# Side-chain replacements in a minibinder against a DUF4406 domain-containing protein

The target was a DUF4406 domain-containing protein from unclassified Caudoviricetes.

Target sequence: MNIDLRKVPERATHYSHETEGRRAAYWRLEDGKAREVWIVETDGCLWHAENPKLSPGDAALPLIRRLYLSGPMSGLPEFNYPAFHAEAGRLRALGYHVENPAENDAPPCGTWQAFMRKAIAQLITCEAVALLPGWTESRGALLERQLAVTLGMPTVQSARITNPHTEAQTWHAELIK

Starting binder sequence: NSSSESEEIAETVEAVARIAERFIEMSGIDDAEVQRHLRRLRRAKSERQLRRRLRELMNLLNRKADERDAAAARR

Predicted starting complex, target first:
């Protein structure tokens, strides 16, 4: 019973696994209240309802679909862009939407500050941060992680992001403290 | 419960606001509009509001930087 991130409803925030007496479902939860549900039918189609009477309760797991890629650039060959692009490709092949700052246009002034302003705007649209090796040596990556942790966003080493169908629990177990 | 959550959110809001102040300082863009957005950020009552208002502030800074750079390029 696997989640295909490409088939998840755009507005869904959580999911619940299929159990013996209950089908798998996606949910839009706002302030803990179920506003929408998409029940996975036996044919793979989704049955949709607004303001359902049912609630997932403790069975709801957060969906993580939008990742910000963070890591060192300054002082590395080619600004470490090959590593960013390779990892973005890998994560996208798993079905994630990836905000990769190495894909940003160079700011006209070329300053670290200009780059960071764009990067932070991207980061705060994401649901989690994926950290490339060497992030502890990067002023930008440390600042990005500090902001993410402060905002309650999961932060994990990028290489530990594998099968998206069980990622919610892996995300929580792999958080960098 | 509710009181404890409000206190925790206020602490998070202030921590994020200090980070936002560093971005304003580093950008070199600090005017009345930017300060209004920072005040709105400080009044957030939930993590969702805080995140939205931070995004609005960062987008504002980027827009003003783009306008500054475009004006410089036309010279």
């Amino acid at each position: 019973m696997n989640i295909d991130l490409r088939k998840v409803p755009e507005r869904a925030t959580h999911y619940s696994h299929e159990t013996e007496g209950r089908r798998a479902a996606y949910w839009r939860l706002e302030d803990g209240k179920a506003r929408e549900v998409w029940i996975v039918e036996t044919d793979g189609c989704l049955w949709h309802a607004e303001n359902p009477k049912l609630s997932p309760g403790d069975a709801a797991l957060p969906l993580i679909r939008r990742l910000y890629l963070s890591g060192p650039m300054s002082g590395l060959p080619e600004f470490n862009y090959p590593a960013f692009h390779a990892e973005a490709g890998r994560l996208r092949a798993l079905g994630y939407h990836v905000e990769n700052p190495a894909e940003n246009d160079a700011p006209p002034c070329g300053t670290w500050q200009a780059f960071m302003r764009k990067a932070i705007a991207q980061l705060i649209t994401c649901e989690a941060v994926a950290l490339l090796p060497g992030w502890t040596e990067s002023r930008g990556a440390l600042l990005e992680r500090q902001l993410a942790v402060t905002l309650g966003m999961p932060t994990v080493q990028s290489a530990r992001i594998t099968n998206p169908h069980t990622e919610a629990q892996t995300w929580h177990a792999e958080l960098i403290k | 419960n509710s009181s404890s959550e409000s206190e925790e959110i206020a602490e998070t809001v202030e921590a994020v606001a200090r980070i936002a102040e560093r971005f304003i300082e580093m950008s070199g863009i600090d005017d009345a509009e930017v300060q209004r957005h920072l005040r709105r950020l400080r009044r957030a009552k939930s993590e969702r509001q805080l995140r939205r208002r931070l995004r609005e502030l960062m987008n504002l800074l980027n827009r003003k930087a783009d306008e500054r750079d475009a004006a410089a390029a036309r010279r």

All structures and binding changes described here were computed predictions, not experimental observations.

## Helix 3 at position 55

As a result of R55Y, predicted affinity toward the target was gained. In the starting design, R55 on the binder's third helix lay against target I124. The tyrosine kept that contact and also covered A121 and T125 on the same target helix. An uncharged side chain probably suited this largely nonpolar patch better than a flexible, charged arginine. The variant became the running best.

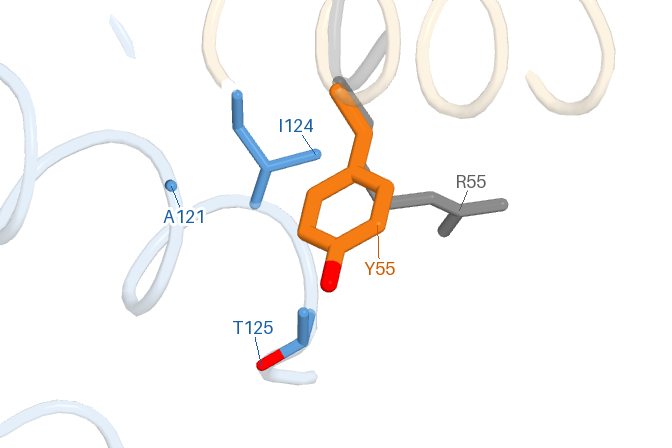
R55Y beside target A121, I124 and T125, with the old side chain in gray, the new one in orange and target residues in blue. The close-ups each come from a single predicted structure, whose polar contacts are dashed; the discussion ignores those that don't recur across predictions.

## The margins of helices 1 and 3

Under the A15I variant, the modelled interaction with the target was disfavoured. A15, on the binder's first helix, only grazed target T150. With isoleucine there, the complex could not be modelled reliably, so the contacts offered no explanation. Alanine was retained.

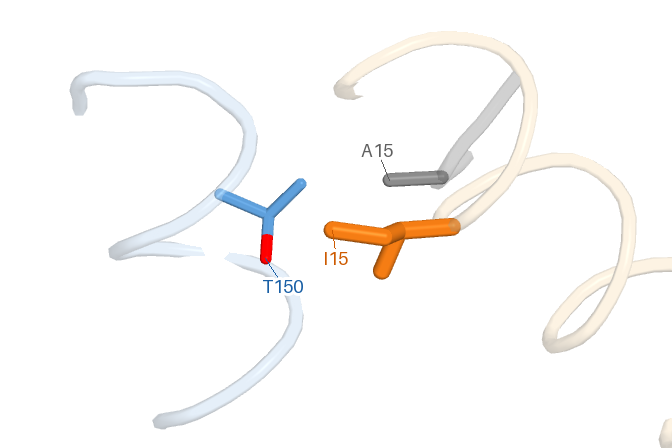
A15I next to target T150.

Predicted binding affinity following D66E turned out lower. Binder D66, toward the end of helix 3, had made only marginal contact with target K118. Glutamate preserved the negative charge, but the variant had no dependable bound structure. The length of the side chain may therefore have mattered, and aspartate stayed.

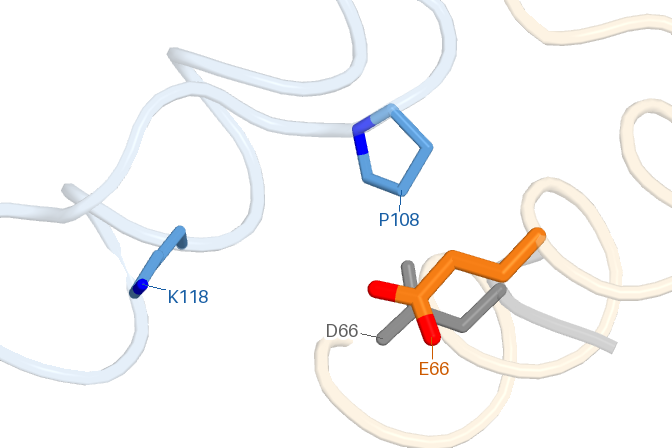
D66E with target P108 and K118.

## Helix 3 along the target's R117–C126 segment

Computed affinity after N62V stood far below that of the running best. Binder N62 had donated a hydrogen bond to the backbone of target R117 while resting against R117 and K118. No trustworthy placement emerged for the valine variant. A valine side chain cannot form that bond, and its branching near the backbone is less suited to a helix, so either property could have contributed. The replacement was dropped.

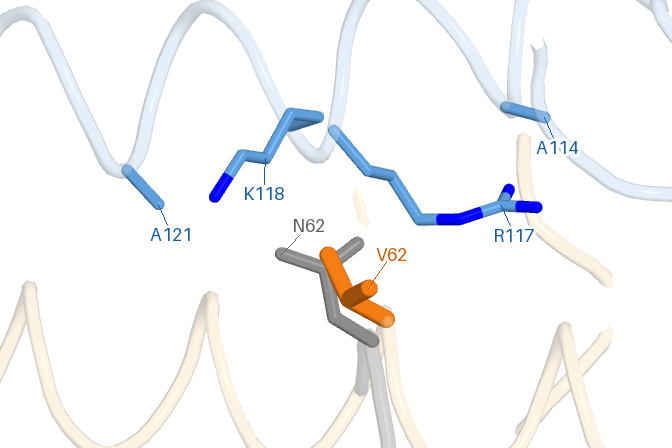
N62V near target A114, R117, K118 and A121.

For predicted binding to the target, R51Y was strongly unfavorable. Binder R51 had formed hydrogen bonds to the backbone of target I124 and C126, where a helix gives way to a loop, and had leaned on M153. The tyrosine variant could not be positioned with confidence. Arginine can offer several donors to the carbonyls exposed at the end of a helix, an arrangement that a rigid ring with one hydroxyl probably could not reproduce. R51 was kept.

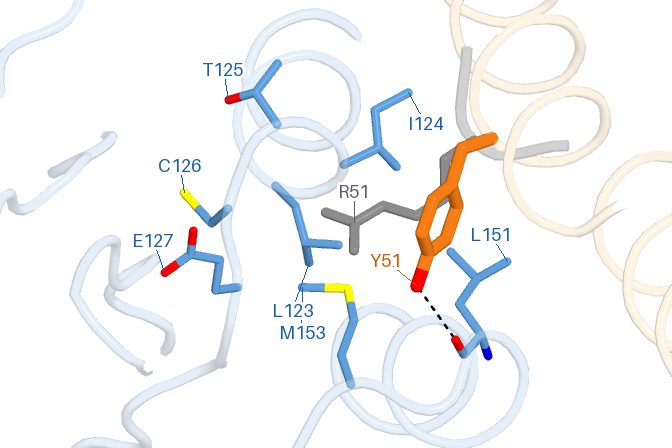
R51Y among target residues including I124, C126 and M153.

As a result of M58F, a large gain in affinity toward the target was predicted. Binder M58 had rested on target R117 and I120, and the phenylalanine met the same residues. The contacts changed around it: binder F23 now also reached target M116 and R117, and binder L61 settled against R117. Binder R68 no longer sat near the like charge of R117, while binder D69 lost its contact with target C109.

The broad, rigid ring may have filled the space over I120 and the aliphatic stem of R117 more completely, seating both binder helices better. This variant, carrying R55Y+M58F, became the running best.

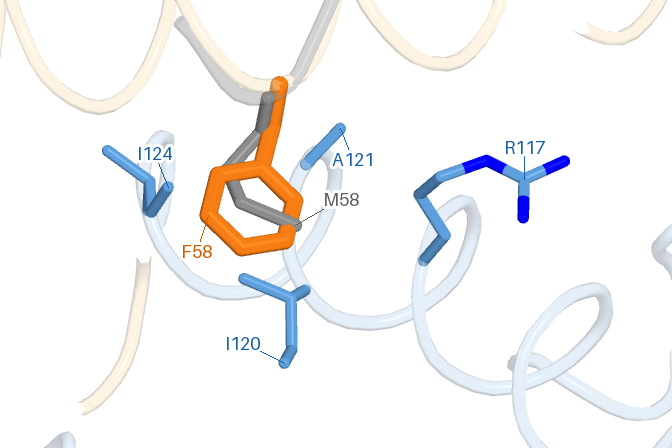
M58F facing target R117, I120, A121 and I124.

## The nonpolar face of helix 1

Under the I19V+M26L variant, the computed interaction was strongly disfavoured. Binder I19 had lain against target L143 and L147, whereas the shorter valine made no persistent contact with the target. Binder M26 had touched target W112 and Q113, and leucine retained only Q113. A new contact between binder L54 and target L151 did not compensate.

Both replacements kept the nonpolar character but shortened the side chain, which suggested that reach mattered on this face. Their individual effects could not be separated, and neither was carried forward.

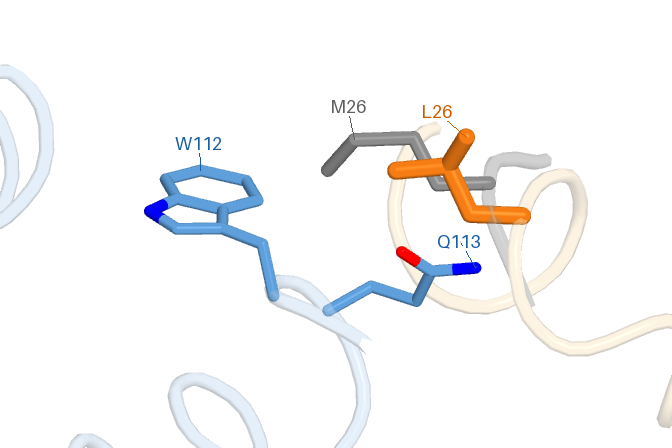
M26L, from the I19V+M26L variant, beside target W112 and Q113.

## The middle of helix 3

Expected binding affinity following Y55R turned out much lower. This replacement restored the starting residue in a binder that now contained F58. Where tyrosine had spanned target A121, I124 and T125, arginine again met only I124.

The effects extended to target R117, which lost its packing with binder F23 and L61 and a hydrogen bond from binder N62, and once more had binder R68 nearby. New contacts of binder S27 with R117 and binder L54 with target L151 did not offset this. The arrangement seen with F58 thus appeared to depend on position 55 as well, and Y55 was retained.

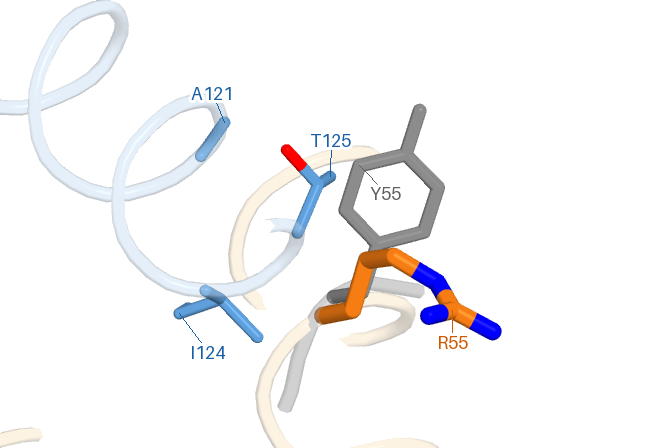
Y55R against target A121, I124 and T125.

Predicted affinity after R51W+F58Y stood far below that of the running best. Binder R51 had bonded to the backbone of target I124 and C126, and binder F58 had covered target R117 and I120. The double variant gave no reliable complex. Tryptophan at 51 probably shared the shortcoming of tyrosine there, while the added hydroxyl at 58 may have been hard to accommodate in a nonpolar site. The loss could not be assigned to either replacement alone, and both were discarded.

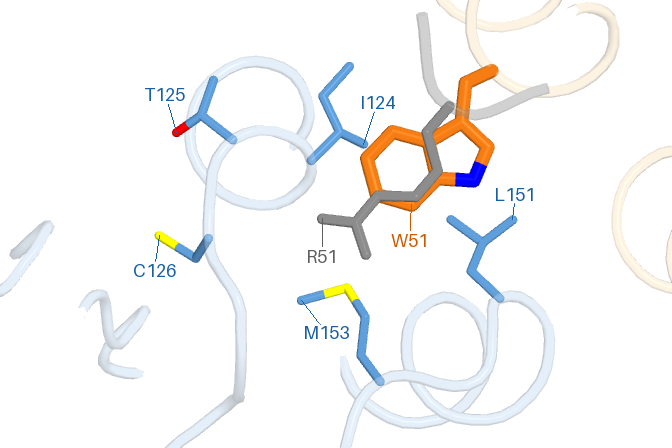
R51W, from the R51W+F58Y variant, near target I124, C126 and M153.

## The N-terminal region and the early turns of helix 3

For modelled binding to the target, S4A+E47Q was favorable. Position 4, near the binder's N terminus, had no lasting target contact as either serine or alanine. Binder E47 had brushed target L151 and G152, and the glutamine touched T150 and L151 just as lightly. Elsewhere, binder F23 gained a contact with target W112.

These small changes did not clearly account for the result. Alanine may have stabilized helix 1, or removing a negative charge may have eased the approach to the end of the target helix, but neither replacement was tested alone. Both entered the running best.

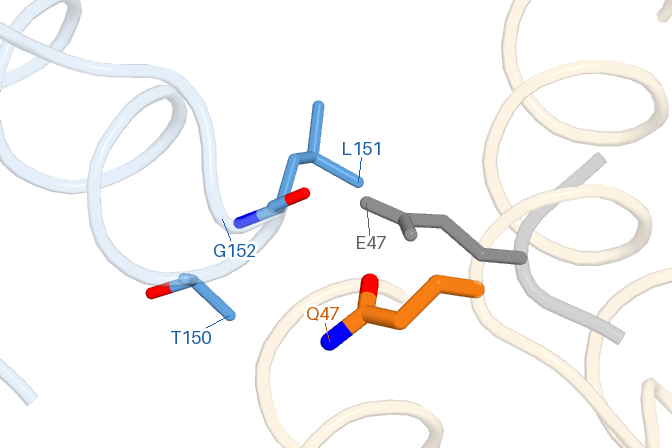
E47Q, from the S4A+E47Q variant, beside target T150, L151 and G152.

As a result of L54R, a large loss of affinity toward the target was predicted. Binder L54 had nestled among target I124, L147 and L151, bridging two target helices. The arginine variant had no credible bound arrangement. Burying a long, charged side chain in this hydrophobic cluster would probably have been costly, and leucine remained.

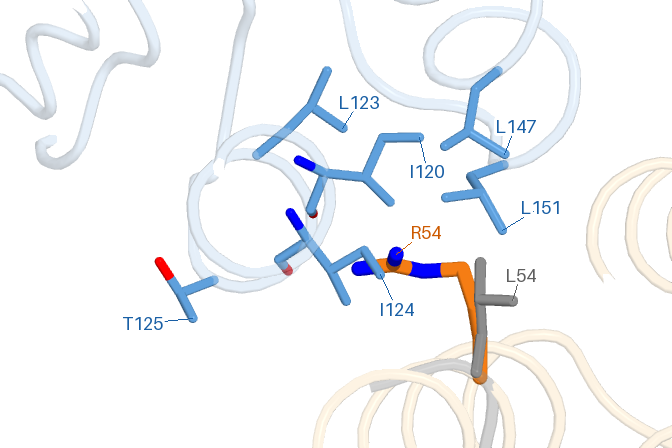
L54R, with the variant laid onto the earlier design's pose, among target residues including I124, L147 and L151.

## Positions facing the target's A121–T125 patch and T150

Under the Y55H variant, the predicted interaction was essentially unaffected. Histidine at binder position 55 covered target A121, I124 and T125, just as tyrosine had. A smaller ring apparently sufficed, which suggested that the tyrosine hydroxyl was dispensable. The running best kept Y55.

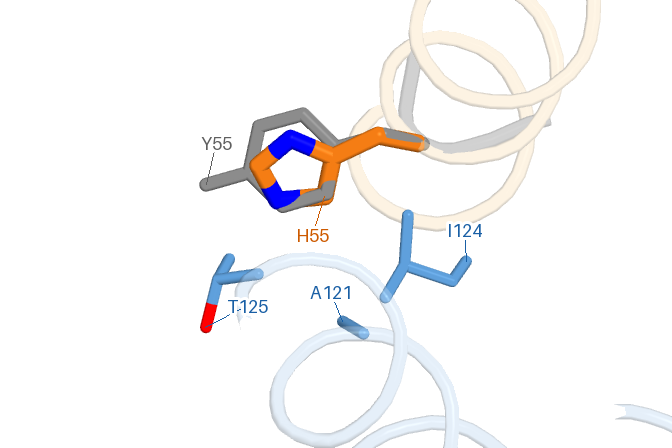
Y55H over target A121, I124 and T125.

Computed binding affinity following T12N turned out about unchanged. Binder T12, on helix 1, had rested against target T150. Asparagine preserved that contact and added a hydrogen bond to the T150 backbone, while binder Q47 gained hydrogen bonds to the backbone of target T150 and L151. At the edge of an interface, such bonds may do little more than replace those made with water. The replacement was not adopted.

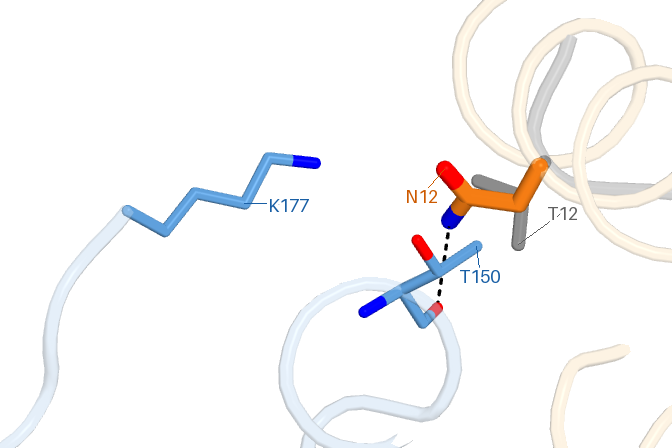
T12N with target T150 and K177.

Predicted affinity after A15I+L57A stood roughly level with that of the running best. Binder A15 had scarcely reached target T150, whereas isoleucine now lay against it. Binder position 57, on helix 3, made no sustained target contact as leucine or alanine.

A15I alone had been unfavorable in an earlier design. The smaller residue at 57 may have made room for it within the binder, but M58F and S4A+E47Q had also been added since, so the cause of the difference was unresolved. Neither replacement was kept.

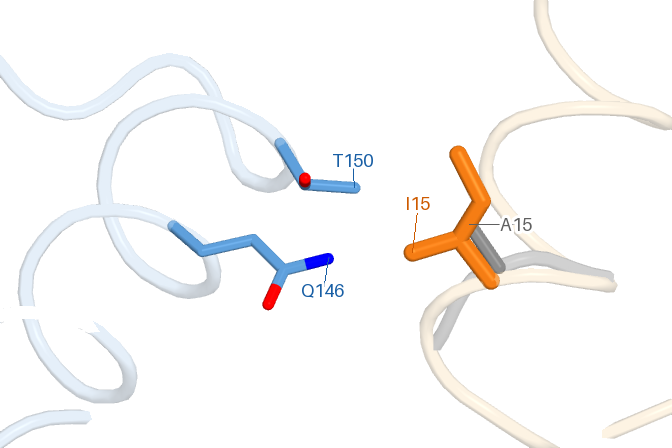
A15I, from the A15I+L57A variant, near target Q146 and T150.

On predicted binding to the target, Y55L had no appreciable effect. Leucine at binder position 55 maintained the tyrosine's contacts with target A121, I124 and T125, so an aromatic ring did not seem necessary. Tyrosine, histidine and leucine all spanned this patch and can all be uncharged, whereas arginine carried a charge and reached only I124. Y55 stayed in place.

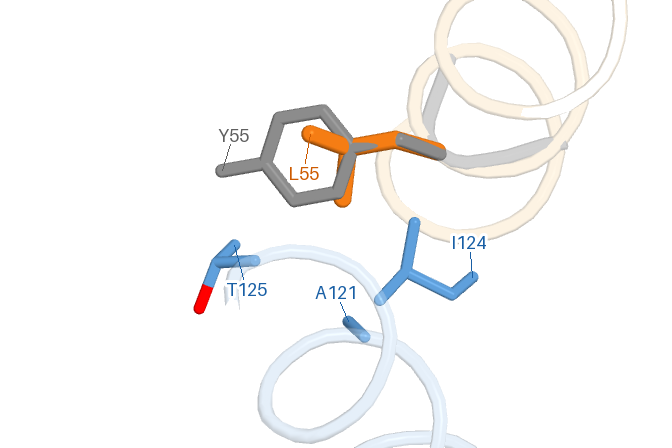
Y55L on target A121, I124 and T125.

## The start of helix 1

As a result of S6K, modelled affinity was neither appreciably gained nor lost. Neither serine nor lysine at binder position 6 held a contact with the target, so the added charge probably faced solvent. The running best was unchanged.

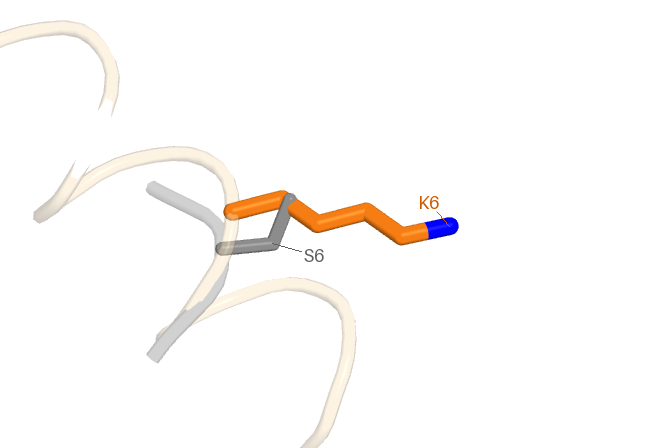
S6K, with no target residue close enough to be drawn.

## The resulting interface

The best design overall carried S4A+E47Q+R55Y+M58F. It was predicted to bind far better than the starting design, and its interface was modelled with confidence.

Final binder sequence: NSSAESEEIAETVEAVARIAERFIEMSGIDDAEVQRHLRRLRRAKSQRQLRRRLYELFNLLNRKADERDAAAARR

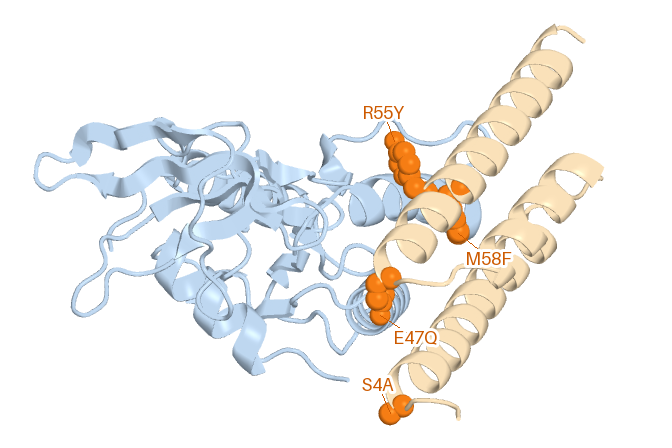
The whole final complex, with the target in pale blue, the binder in pale orange and the side chains that differ from the start as orange spheres.

The predictions favored a nonpolar core contributed by two binder helices. On helix 3, this meant leucine at 54 among target I124, L147 and L151, phenylalanine at 58 over target R117 and I120, and an uncharged residue at 55 spanning target A121, I124 and T125. Tyrosine, histidine and leucine served about equally there. On helix 1, binder F23 lay across target W112, Q113, M116, R117, I120 and L143, although it was never varied. It was flanked by binder I19 and M26, which were better left at full length, at least as a pair.

Around this core, the predictions favored polar side chains able to bond to the target's backbone: arginine at binder position 51 for I124 and C126, and asparagine at 62 for R117. Aspartate was preferred to glutamate at 66 and formed a salt bridge with target K118 in the final model, as the unvaried binder R48 did with target D31. Binder A4 and Q47 were supported only in combination.

The replacements to avoid, by these predictions, were arginine at 54 or 55, an aromatic ring at 51, valine at 62 and the joint shortening of 19 and 26. Extra bulk at 15, extra hydrogen bonds near target T150 and a positive charge at 6 brought no predicted advantage.